Biochemist: The target is DNA-directed RNA polymerase subunit E from Clostridium, or possibly one domain of it: MKAQYYYCNQCKRVFEESGECKFCNSKDIKVLKLGTSVNIIGSKTKGKFVKSINENLQLIIIDEAKNKVLKEVKAEKLRKVL

The starting binder is a nanobody, numbered sequentially rather than by an antibody scheme: QVQLQESGGGLVQPGGSLRLSCSASGSFFEYFPLGWYRQALGKQRELVANINSNDKTYYIDSVKGRFTISRDNAKNMVYLQMNSLKPEDTAVYFCNAYLPLANGPGRGLNYWGQGTQVTVSS

Predicted starting complex, target first:
């Protein structure tokens, strides 16, 4: 079964639970669609969400050499880019 | 996810030209490094040319100056223009899209076409 991910439109945090944001209690919750840009919290790295696997999200990121590569990141490490 | 379909192979005389096409279906095509590989009878599959998402190209020495790889992200296409063909170019040609995993556990995304035969003989 494929995991469904959401983001809070208020605080931009990413999580698996629908309903309300577990970080800020907002009810303004959106589905995290494929291709959505996200930021890895604590870094300047941004990526595009391409699929979920083994409780991780796979992102397309740009490495230091300007190449596109995949990176697996947990939802709690992500914030949707404004 | 991505499905690849080659076309444009065939029989051609030495010195002739062919243009291989590879159509892709699926999402995120513009982010994939793309390549053409070939496999001659009884040989291992070998890289011929590749083009990354920034349009940087690489060719093996035996085809440099004769083959040109290109991509059209709007049409989800990659091409191989093959000029001055030699009998040694006879092979099945495969289109490839491969996006490697940077770190951590998991797998890259790697897709292959079914192949198209190119035969160069007089």
């Amino acid at each position: 079964m494929k995991a469904q991910y959401y983001y809070c439109n208020q605080c931009k945090r990413v999580f698996e639970e629908s309903g309300e944001c577990k970080f800020c209690n907002s009810k303004d919750i959106k589905v995290l669609k494929l291709g959505t840009s996200v930021n890895i919290i604590g870094s300047k790295t941004k990526g595009k969400f391409v699929k979920s696997i083994n409780e991780n999200l796979q992102l397309i990121i740009i490495d230091e050499a300007k190449n596109k590569v995949l990176k697996e990141v947990k939802a709690e490490k992500l914030r949707k880019v404004l | 996810q991505v499905q690849l379909q080659e076309s444009g192979g065939g029989l051609v005389q030495p010195g002739g030209s062919l243009r291989l096409s590879c159509s892709a279906s699926g999402s995120f095509f513009e982010y994939f490094p793309l390549g053409w590989y070939r496999q001659a009878l009884g040989k291992q599959r070998e890289l011929v040319a590749n083009i990354n998402s920034n349009d940087k190209t690489y060719y093996i020495d035996s085809v440099k100056g004769r083959f040109t790889i290109s991509r059209d992200n709007a049409k989800n296409m990659v091409y191989l223009q093959m000029n001055s063909l030699k009998p040694e170019d006879t092979a099945v040609y495969f289109c490839n899209a491969y996006l490697p995993l940077a770190n951590g556990p998991g797998r890259g995304l790697n897709y292959w076409g079914q192949g198209t035969q190119v035969t160069v003989s007089s």

How does it sit?

Structural biologist: Every structure and binding effect here is computed, not measured. The nanobody lies against a surface made mostly of strands. In CDR1, Phe28 rests on target Leu34, Gly35 and Val50, and Tyr31 on target Lys48, Ile60 and Lys68. In CDR2, Ser53 hydrogen-bonds to target Lys68, and Asn54 to the backbone of target Lys66. CDR3 follows the target strand from Lys68 to Glu72, with Leu99, Leu101 and Leu109 supplying hydrophobic contact, while Pro100 and Ala102 form backbone hydrogen bonds with target Leu70.

Biochemist: What does L99I/L101R do in CDR3?

Structural biologist: It is predicted to be deleterious, so the starting design remains the current lead. Binder Leu99 lay against target Ile60, Lys68, Val69 and Leu70, and Leu101 against target Leu70, Lys71 and Glu72. The variant has no reliable placement, so its contacts cannot say which edit is responsible.

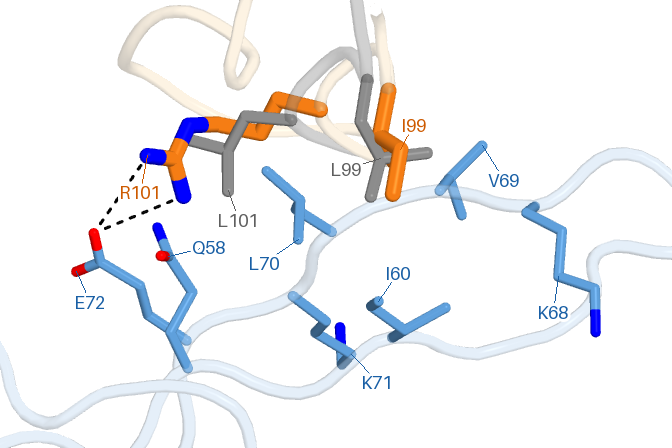
L99I/L101R near target Ile60 and Lys68 to Glu72, with old side chains gray, new ones orange and target residues blue. Here and below, any dashes link polar atoms that lie close in one sampled model; the text counts only contacts that most of the models share.

Biochemist: And A102P, in the same loop?

Structural biologist: This too is predicted to be deleterious. Binder Ala102 touched target Val69 and shared a backbone hydrogen bond with target Leu70. Proline has no amide hydrogen to donate and restricts the backbone, but without a trustworthy pose the cause stays open.

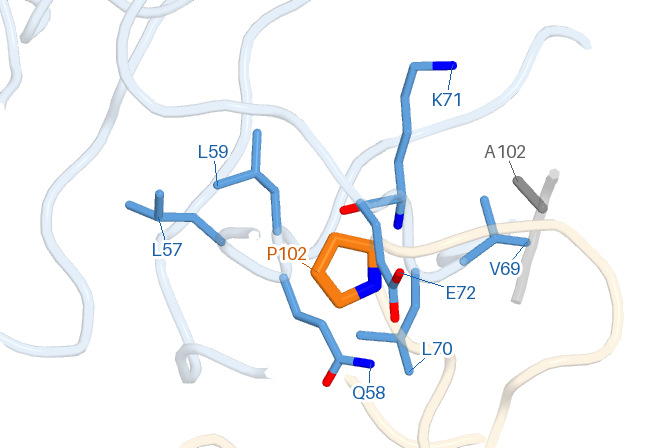
A102P laid onto the earlier design's pose, near target Val69, Leu70 and Lys71.

Biochemist: How about P105Y, further along CDR3?

Structural biologist: The edit is predicted to be neutral and is not kept. Neither proline nor tyrosine makes lasting contact with the target, so the aromatic ring appears to have nothing to work on.

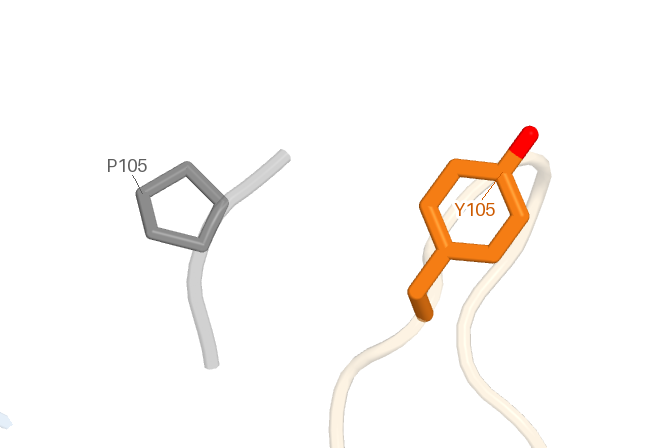
P105Y with the old binder laid onto the new pose and no target residue close enough to draw.

Biochemist: What happens with P33N in CDR1?

Structural biologist: It is predicted to be beneficial and becomes the current lead. Neither residue holds the target steadily. Elsewhere, binder Asn54 gains a hydrogen bond to target Lys68, while binder Leu101 loses its contact with target Lys71. The effect is probably indirect, perhaps a change in how the loops settle.

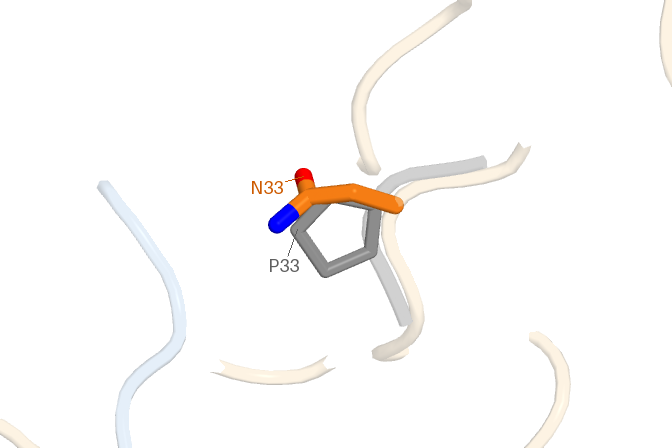
P33N, with no target residue close enough to draw.

Biochemist: On that background, what about S53Q/N103E?

Structural biologist: The pair is predicted to be deleterious. In the current lead, binder Ser53 only grazes target Lys68. Gln53 lies against target Asn67 and Lys68 and hydrogen-bonds to the latter's backbone, but binder Asn54 loses both its hydrogen bonds and Tyr31 leaves target Lys48. Binder residue 103 also gives up a faint touch on target Lys71. The longer glutamine may displace its neighbours, though the two edits are not separated.

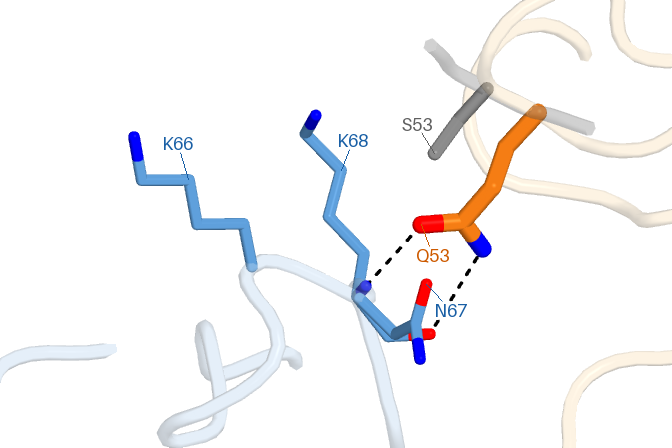
S53Q beside target Lys66, Asn67 and Lys68.

Biochemist: What does F28K do?

Structural biologist: It is predicted to be strongly deleterious, and the variant finds no dependable pose. Binder Phe28 covered target Leu34, Gly35, Val50 and Ile60. That patch is nonpolar, and a flexible, charged lysine is presumably a poor substitute for a broad ring there.

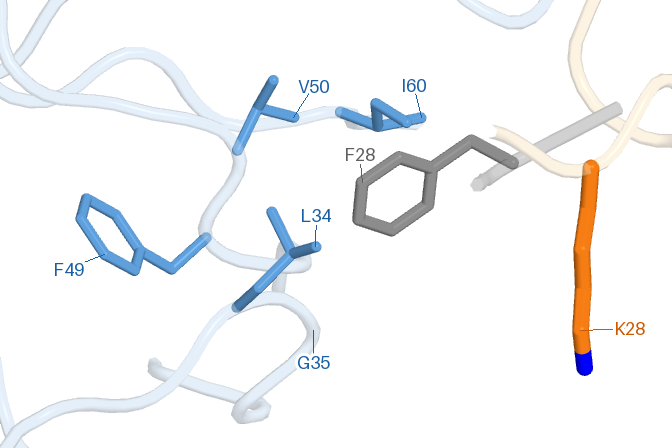
F28K laid onto the earlier design's pose, near target Leu34, Gly35, Val50 and Ile60.

Biochemist: And N52H/A102W, spanning CDR2 and CDR3?

Structural biologist: Together they are predicted to be deleterious. Binder Trp102 keeps alanine's contacts with target Val69 and Leu70 and also reaches target Lys71. His52, however, loses asparagine's light touch on target Asn67, and binder Asn54 again loses its bonds to target Lys66 and Lys68. The disturbance in CDR2 may outweigh the added surface, but either edit could cause it.

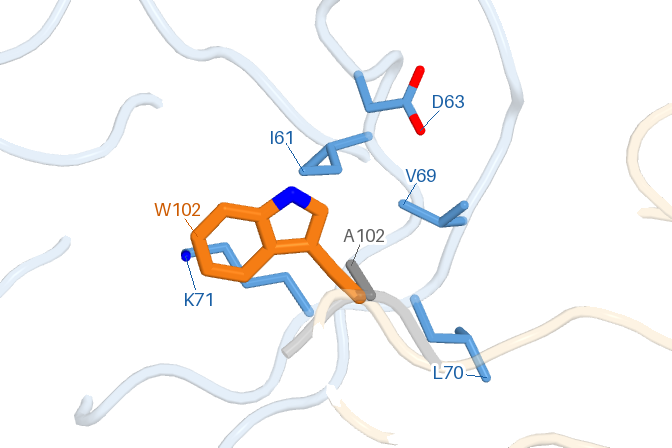
A102W near target Val69, Leu70 and Lys71.

Biochemist: How does L99I/A102P fare?

Structural biologist: This combination is predicted to be beneficial and becomes the current lead, with Asn33 retained. At binder position 99, isoleucine keeps target Ile60 and Leu70 and trades target Lys68 for Val69, giving it entirely hydrophobic partners. Pro102 stays on target Val69 but forfeits the backbone bond to Leu70, and binder Arg107 gains a salt bridge with target Glu72.

Both edits appeared earlier in deleterious variants, but in different company and without Asn33. The branched isoleucine and rigid proline may shape the loop well in this setting, though neither can take the credit alone.

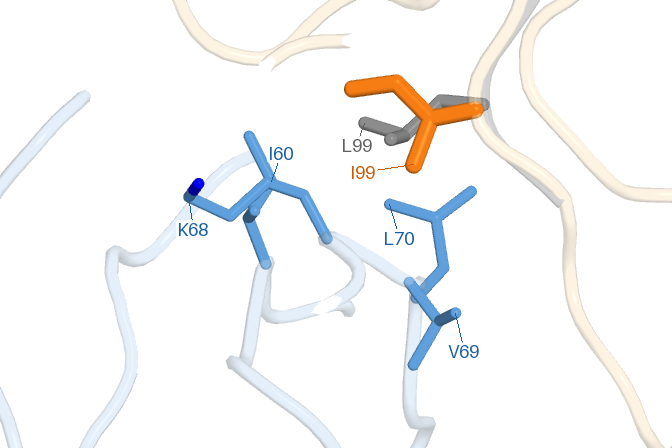
L99I among target Ile60, Lys68, Val69 and Leu70.

Biochemist: What about S53L in CDR2?

Structural biologist: The edit is predicted to be strongly deleterious. In the current lead, binder Ser53 hydrogen-bonds to target Lys68. Leucine adds bulk and cannot make that bond, and the variant cannot be placed with confidence.

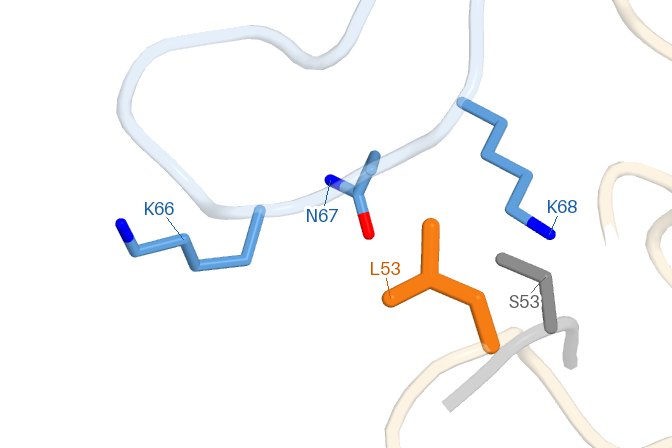
S53L near target Lys66, Asn67 and Lys68.

Biochemist: And S53R at the same position?

Structural biologist: Arginine is also predicted to be strongly deleterious, again without a credible pose. It replaces serine's bond to target Lys68 with a positive charge near target lysines. Still, glutamine, leucine and arginine differ in chemistry and are all larger than serine, so limited room is the likeliest common explanation.

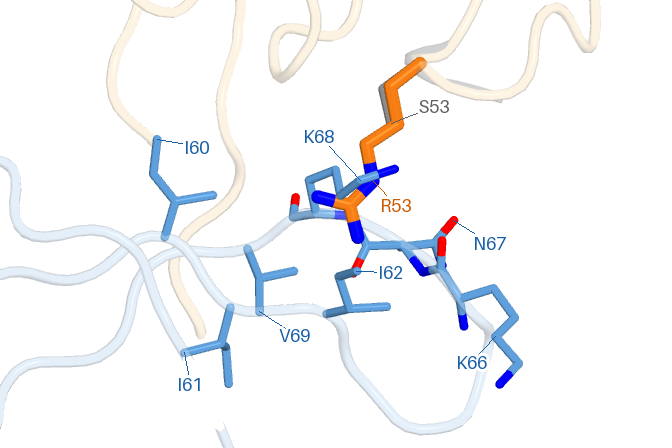
S53R laid onto the earlier design's pose, near target Ile60 to Ile62 and Lys66 to Val69.

Biochemist: What does Y31D do in CDR1?

Structural biologist: It is predicted to be beneficial and is carried forward in the current lead. Binder Tyr31 lay against target Lys48, Ile60 and Lys68. Aspartate keeps the Ile60 contact and forms salt bridges with both lysines. Binder Ser53 and Asn54 lose their hydrogen bonds to target Lys68, but the charge pairing apparently more than compensates.

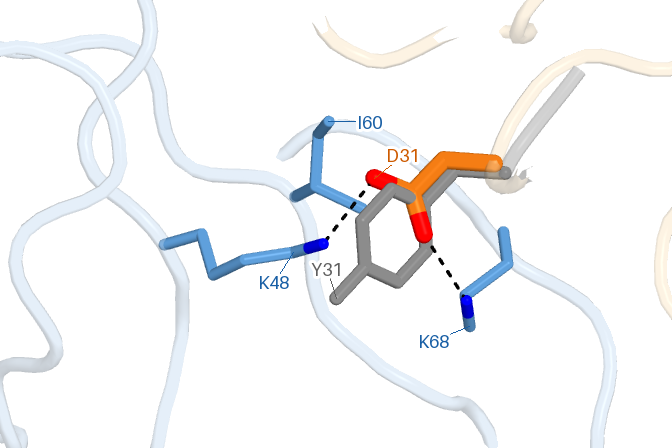
Y31D beside target Lys48, Ile60 and Lys68.

Biochemist: How about L101P?

Structural biologist: That variant is predicted to be strongly deleterious. Binder Leu101 spanned target Leu70, Lys71 and Glu72, whereas proline merely brushes target Val69 and Leu70. Binder Pro102 also comes off target Val69, and Arg107 loses its salt bridge with target Glu72. Leucine's reach is gone, and three consecutive prolines may hold the loop in an unsuitable shape.

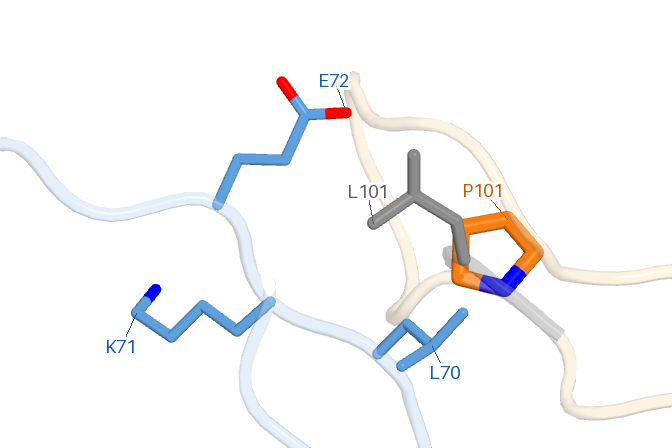
L101P near target Leu70, Lys71 and Glu72.

Biochemist: What happens with D31N?

Structural biologist: It is predicted to be deleterious, so aspartate stays. Binder Asn31 still touches target Ile60, but the salt bridges with target Lys48 and Lys68 give way to a hydrogen bond with Lys68 alone. Since the two side chains are nearly the same size, this points to the negative charge as what matters.

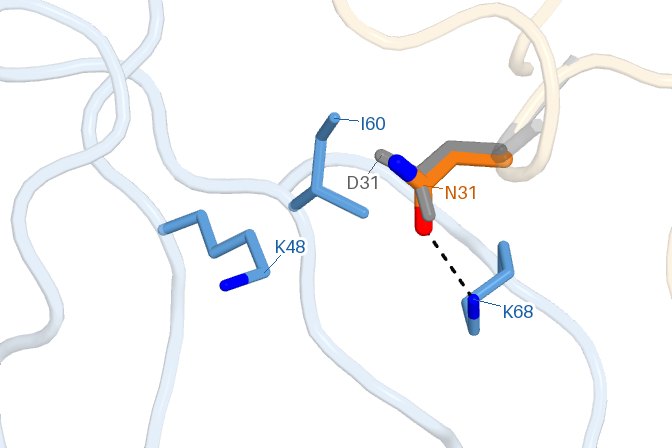
D31N beside target Lys48, Ile60 and Lys68.

Biochemist: And N103G in CDR3?

Structural biologist: This one is predicted to be neutral, leaving the current lead unchanged. Neither asparagine nor glycine has a stable partner on the target, so removing the side chain seems to cost little.

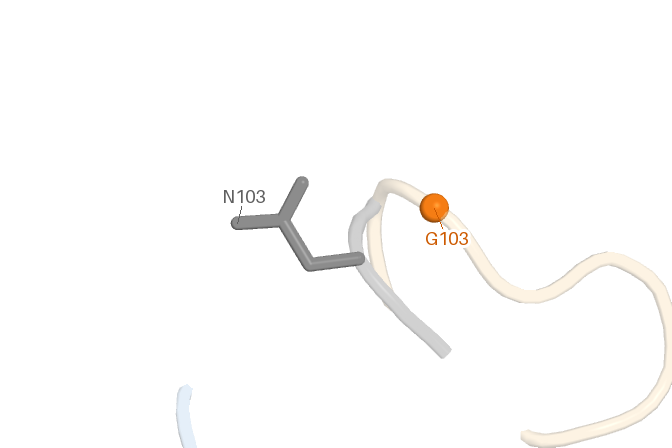
N103G, with no target residue close enough to draw.

Biochemist: What does P105Y do on the present background?

Structural biologist: Once again it is predicted to be neutral and is set aside. Even with the nearby changes in CDR3, binder position 105 makes no persistent contact as either residue.

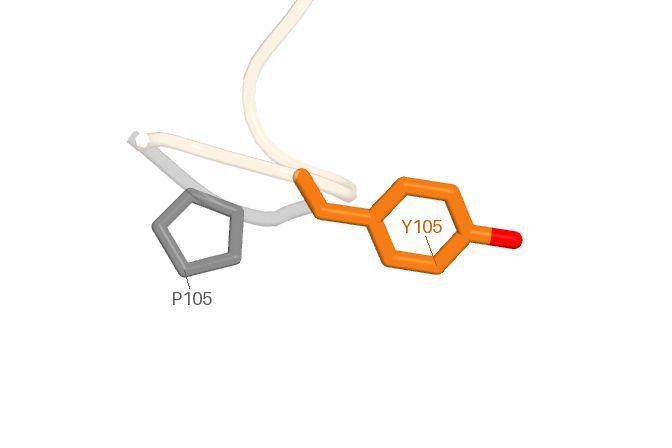
P105Y, with no target residue near enough to show.

Biochemist: How does K56I/N103G fare?

Structural biologist: The pair is predicted to be neutral and is not adopted. Neither binder position engages the target steadily, before or after. N103G alone was neutral too, which suggests that losing the charge at 56 in CDR2 matters little.

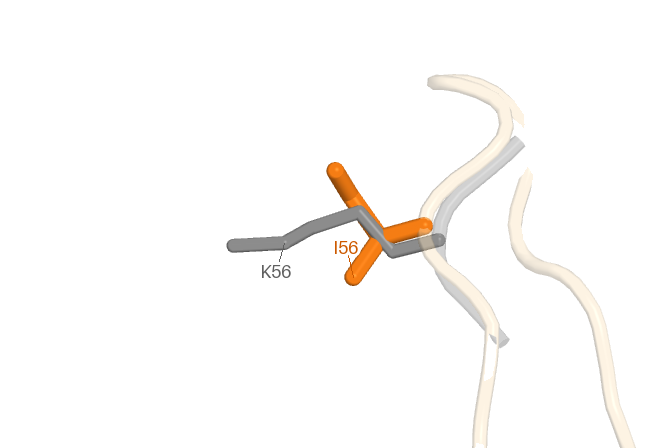
K56I, with no target residue within drawing range.

Biochemist: What about its neighbour, D55G?

Structural biologist: It is predicted to be neutral, and the current lead stands. Binder Asp55 has no consistent target contact, nor does glycine. Unlike Asp31, this acid has no lysine partner on the target to lose.

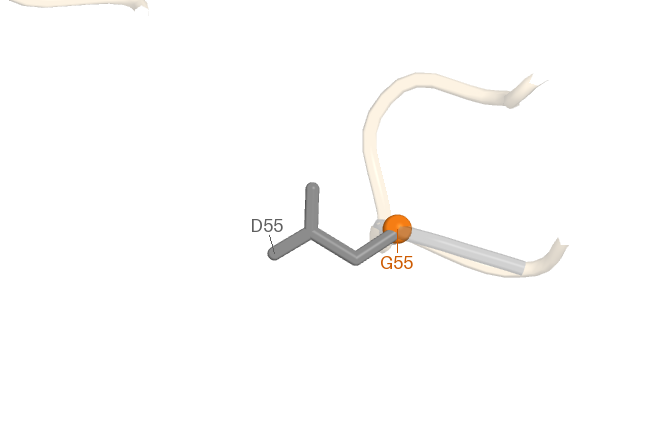
D55G, with no target residue close enough to draw.

Biochemist: And N33T/L109E?

Structural biologist: These edits are predicted to be deleterious and are not kept. Binder Glu109 retains leucine's contact with target Leu70 and adds a salt bridge with target Lys51, while Thr33 loses asparagine's slight contact with target Lys68. A charge against Leu70 may be costly, or threonine may undo the indirect benefit of Asn33. The contacts do not decide it, but a new salt bridge is evidently no guarantee.

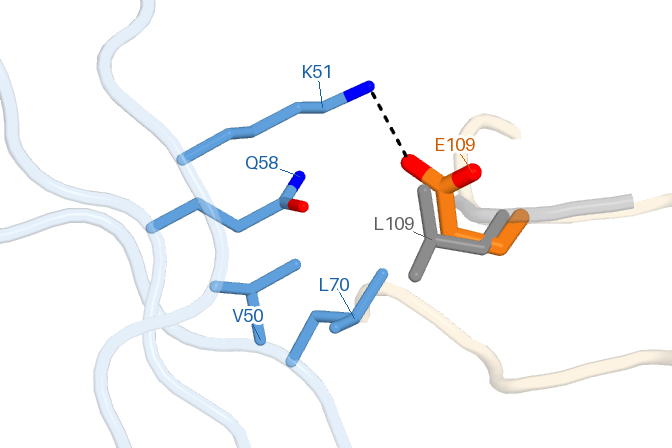
L109E near target Val50, Lys51, Gln58 and Leu70.

Biochemist: Which design is best overall?

Structural biologist: The one carrying Y31D/P33N/L99I/A102P. It is predicted to be far better than the start, with moderate confidence in its modelled interface. Its sequence is: QVQLQESGGGLVQPGGSLRLSCSASGSFFEDFNLGWYRQALGKQRELVANINSNDKTYYIDSVKGRFTISRDNAKNMVYLQMNSLKPEDTAVYFCNAYIPLPNGPGRGLNYWGQGTQVTVSS

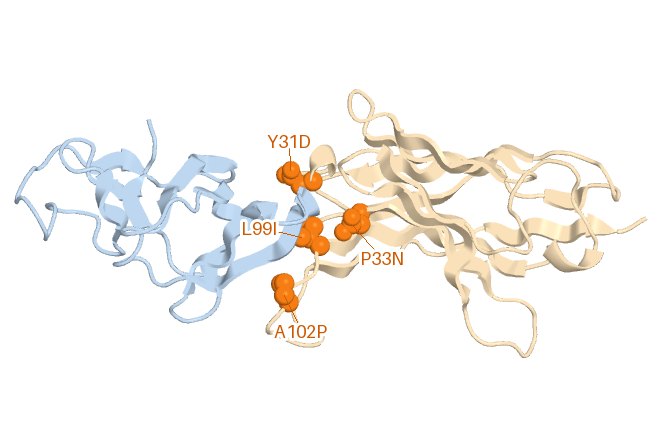
The whole final complex, with the target pale blue, the binder pale orange and side chains that differ from the start as orange spheres.

Biochemist: So what does this target want from a binder?

Structural biologist: The predictions favor hydrophobic contact flanked by matched charges. In CDR1, that means a large nonpolar side chain such as Phe28 over target Leu34, Gly35, Val50 and Ile60, and an acid at 31 between target Lys48 and Lys68. Binder Glu30 also pairs with target Lys48. In CDR2, they favor a small residue at 53, beside Asn54 and its bond to the backbone of target Lys66.

In CDR3, the favored arrangement has Ile99, Leu101, Pro102 and Leu109 gathered around target Val69 and Leu70, Pro100 bonded to that strand's backbone, and Arg107 paired with target Glu72. Ile99 and Pro102 are supported only as a pair alongside Asn33, which seems to help indirectly. Binder positions 55, 56, 103 and 105 tolerate the neutral edits described but gain nothing from them.

The predictions argue against lysine at binder position 28, removing the charge at 31, bulk at 53 and proline at 101. They also disfavor variants that add a contact while pulling neighbouring residues off the target.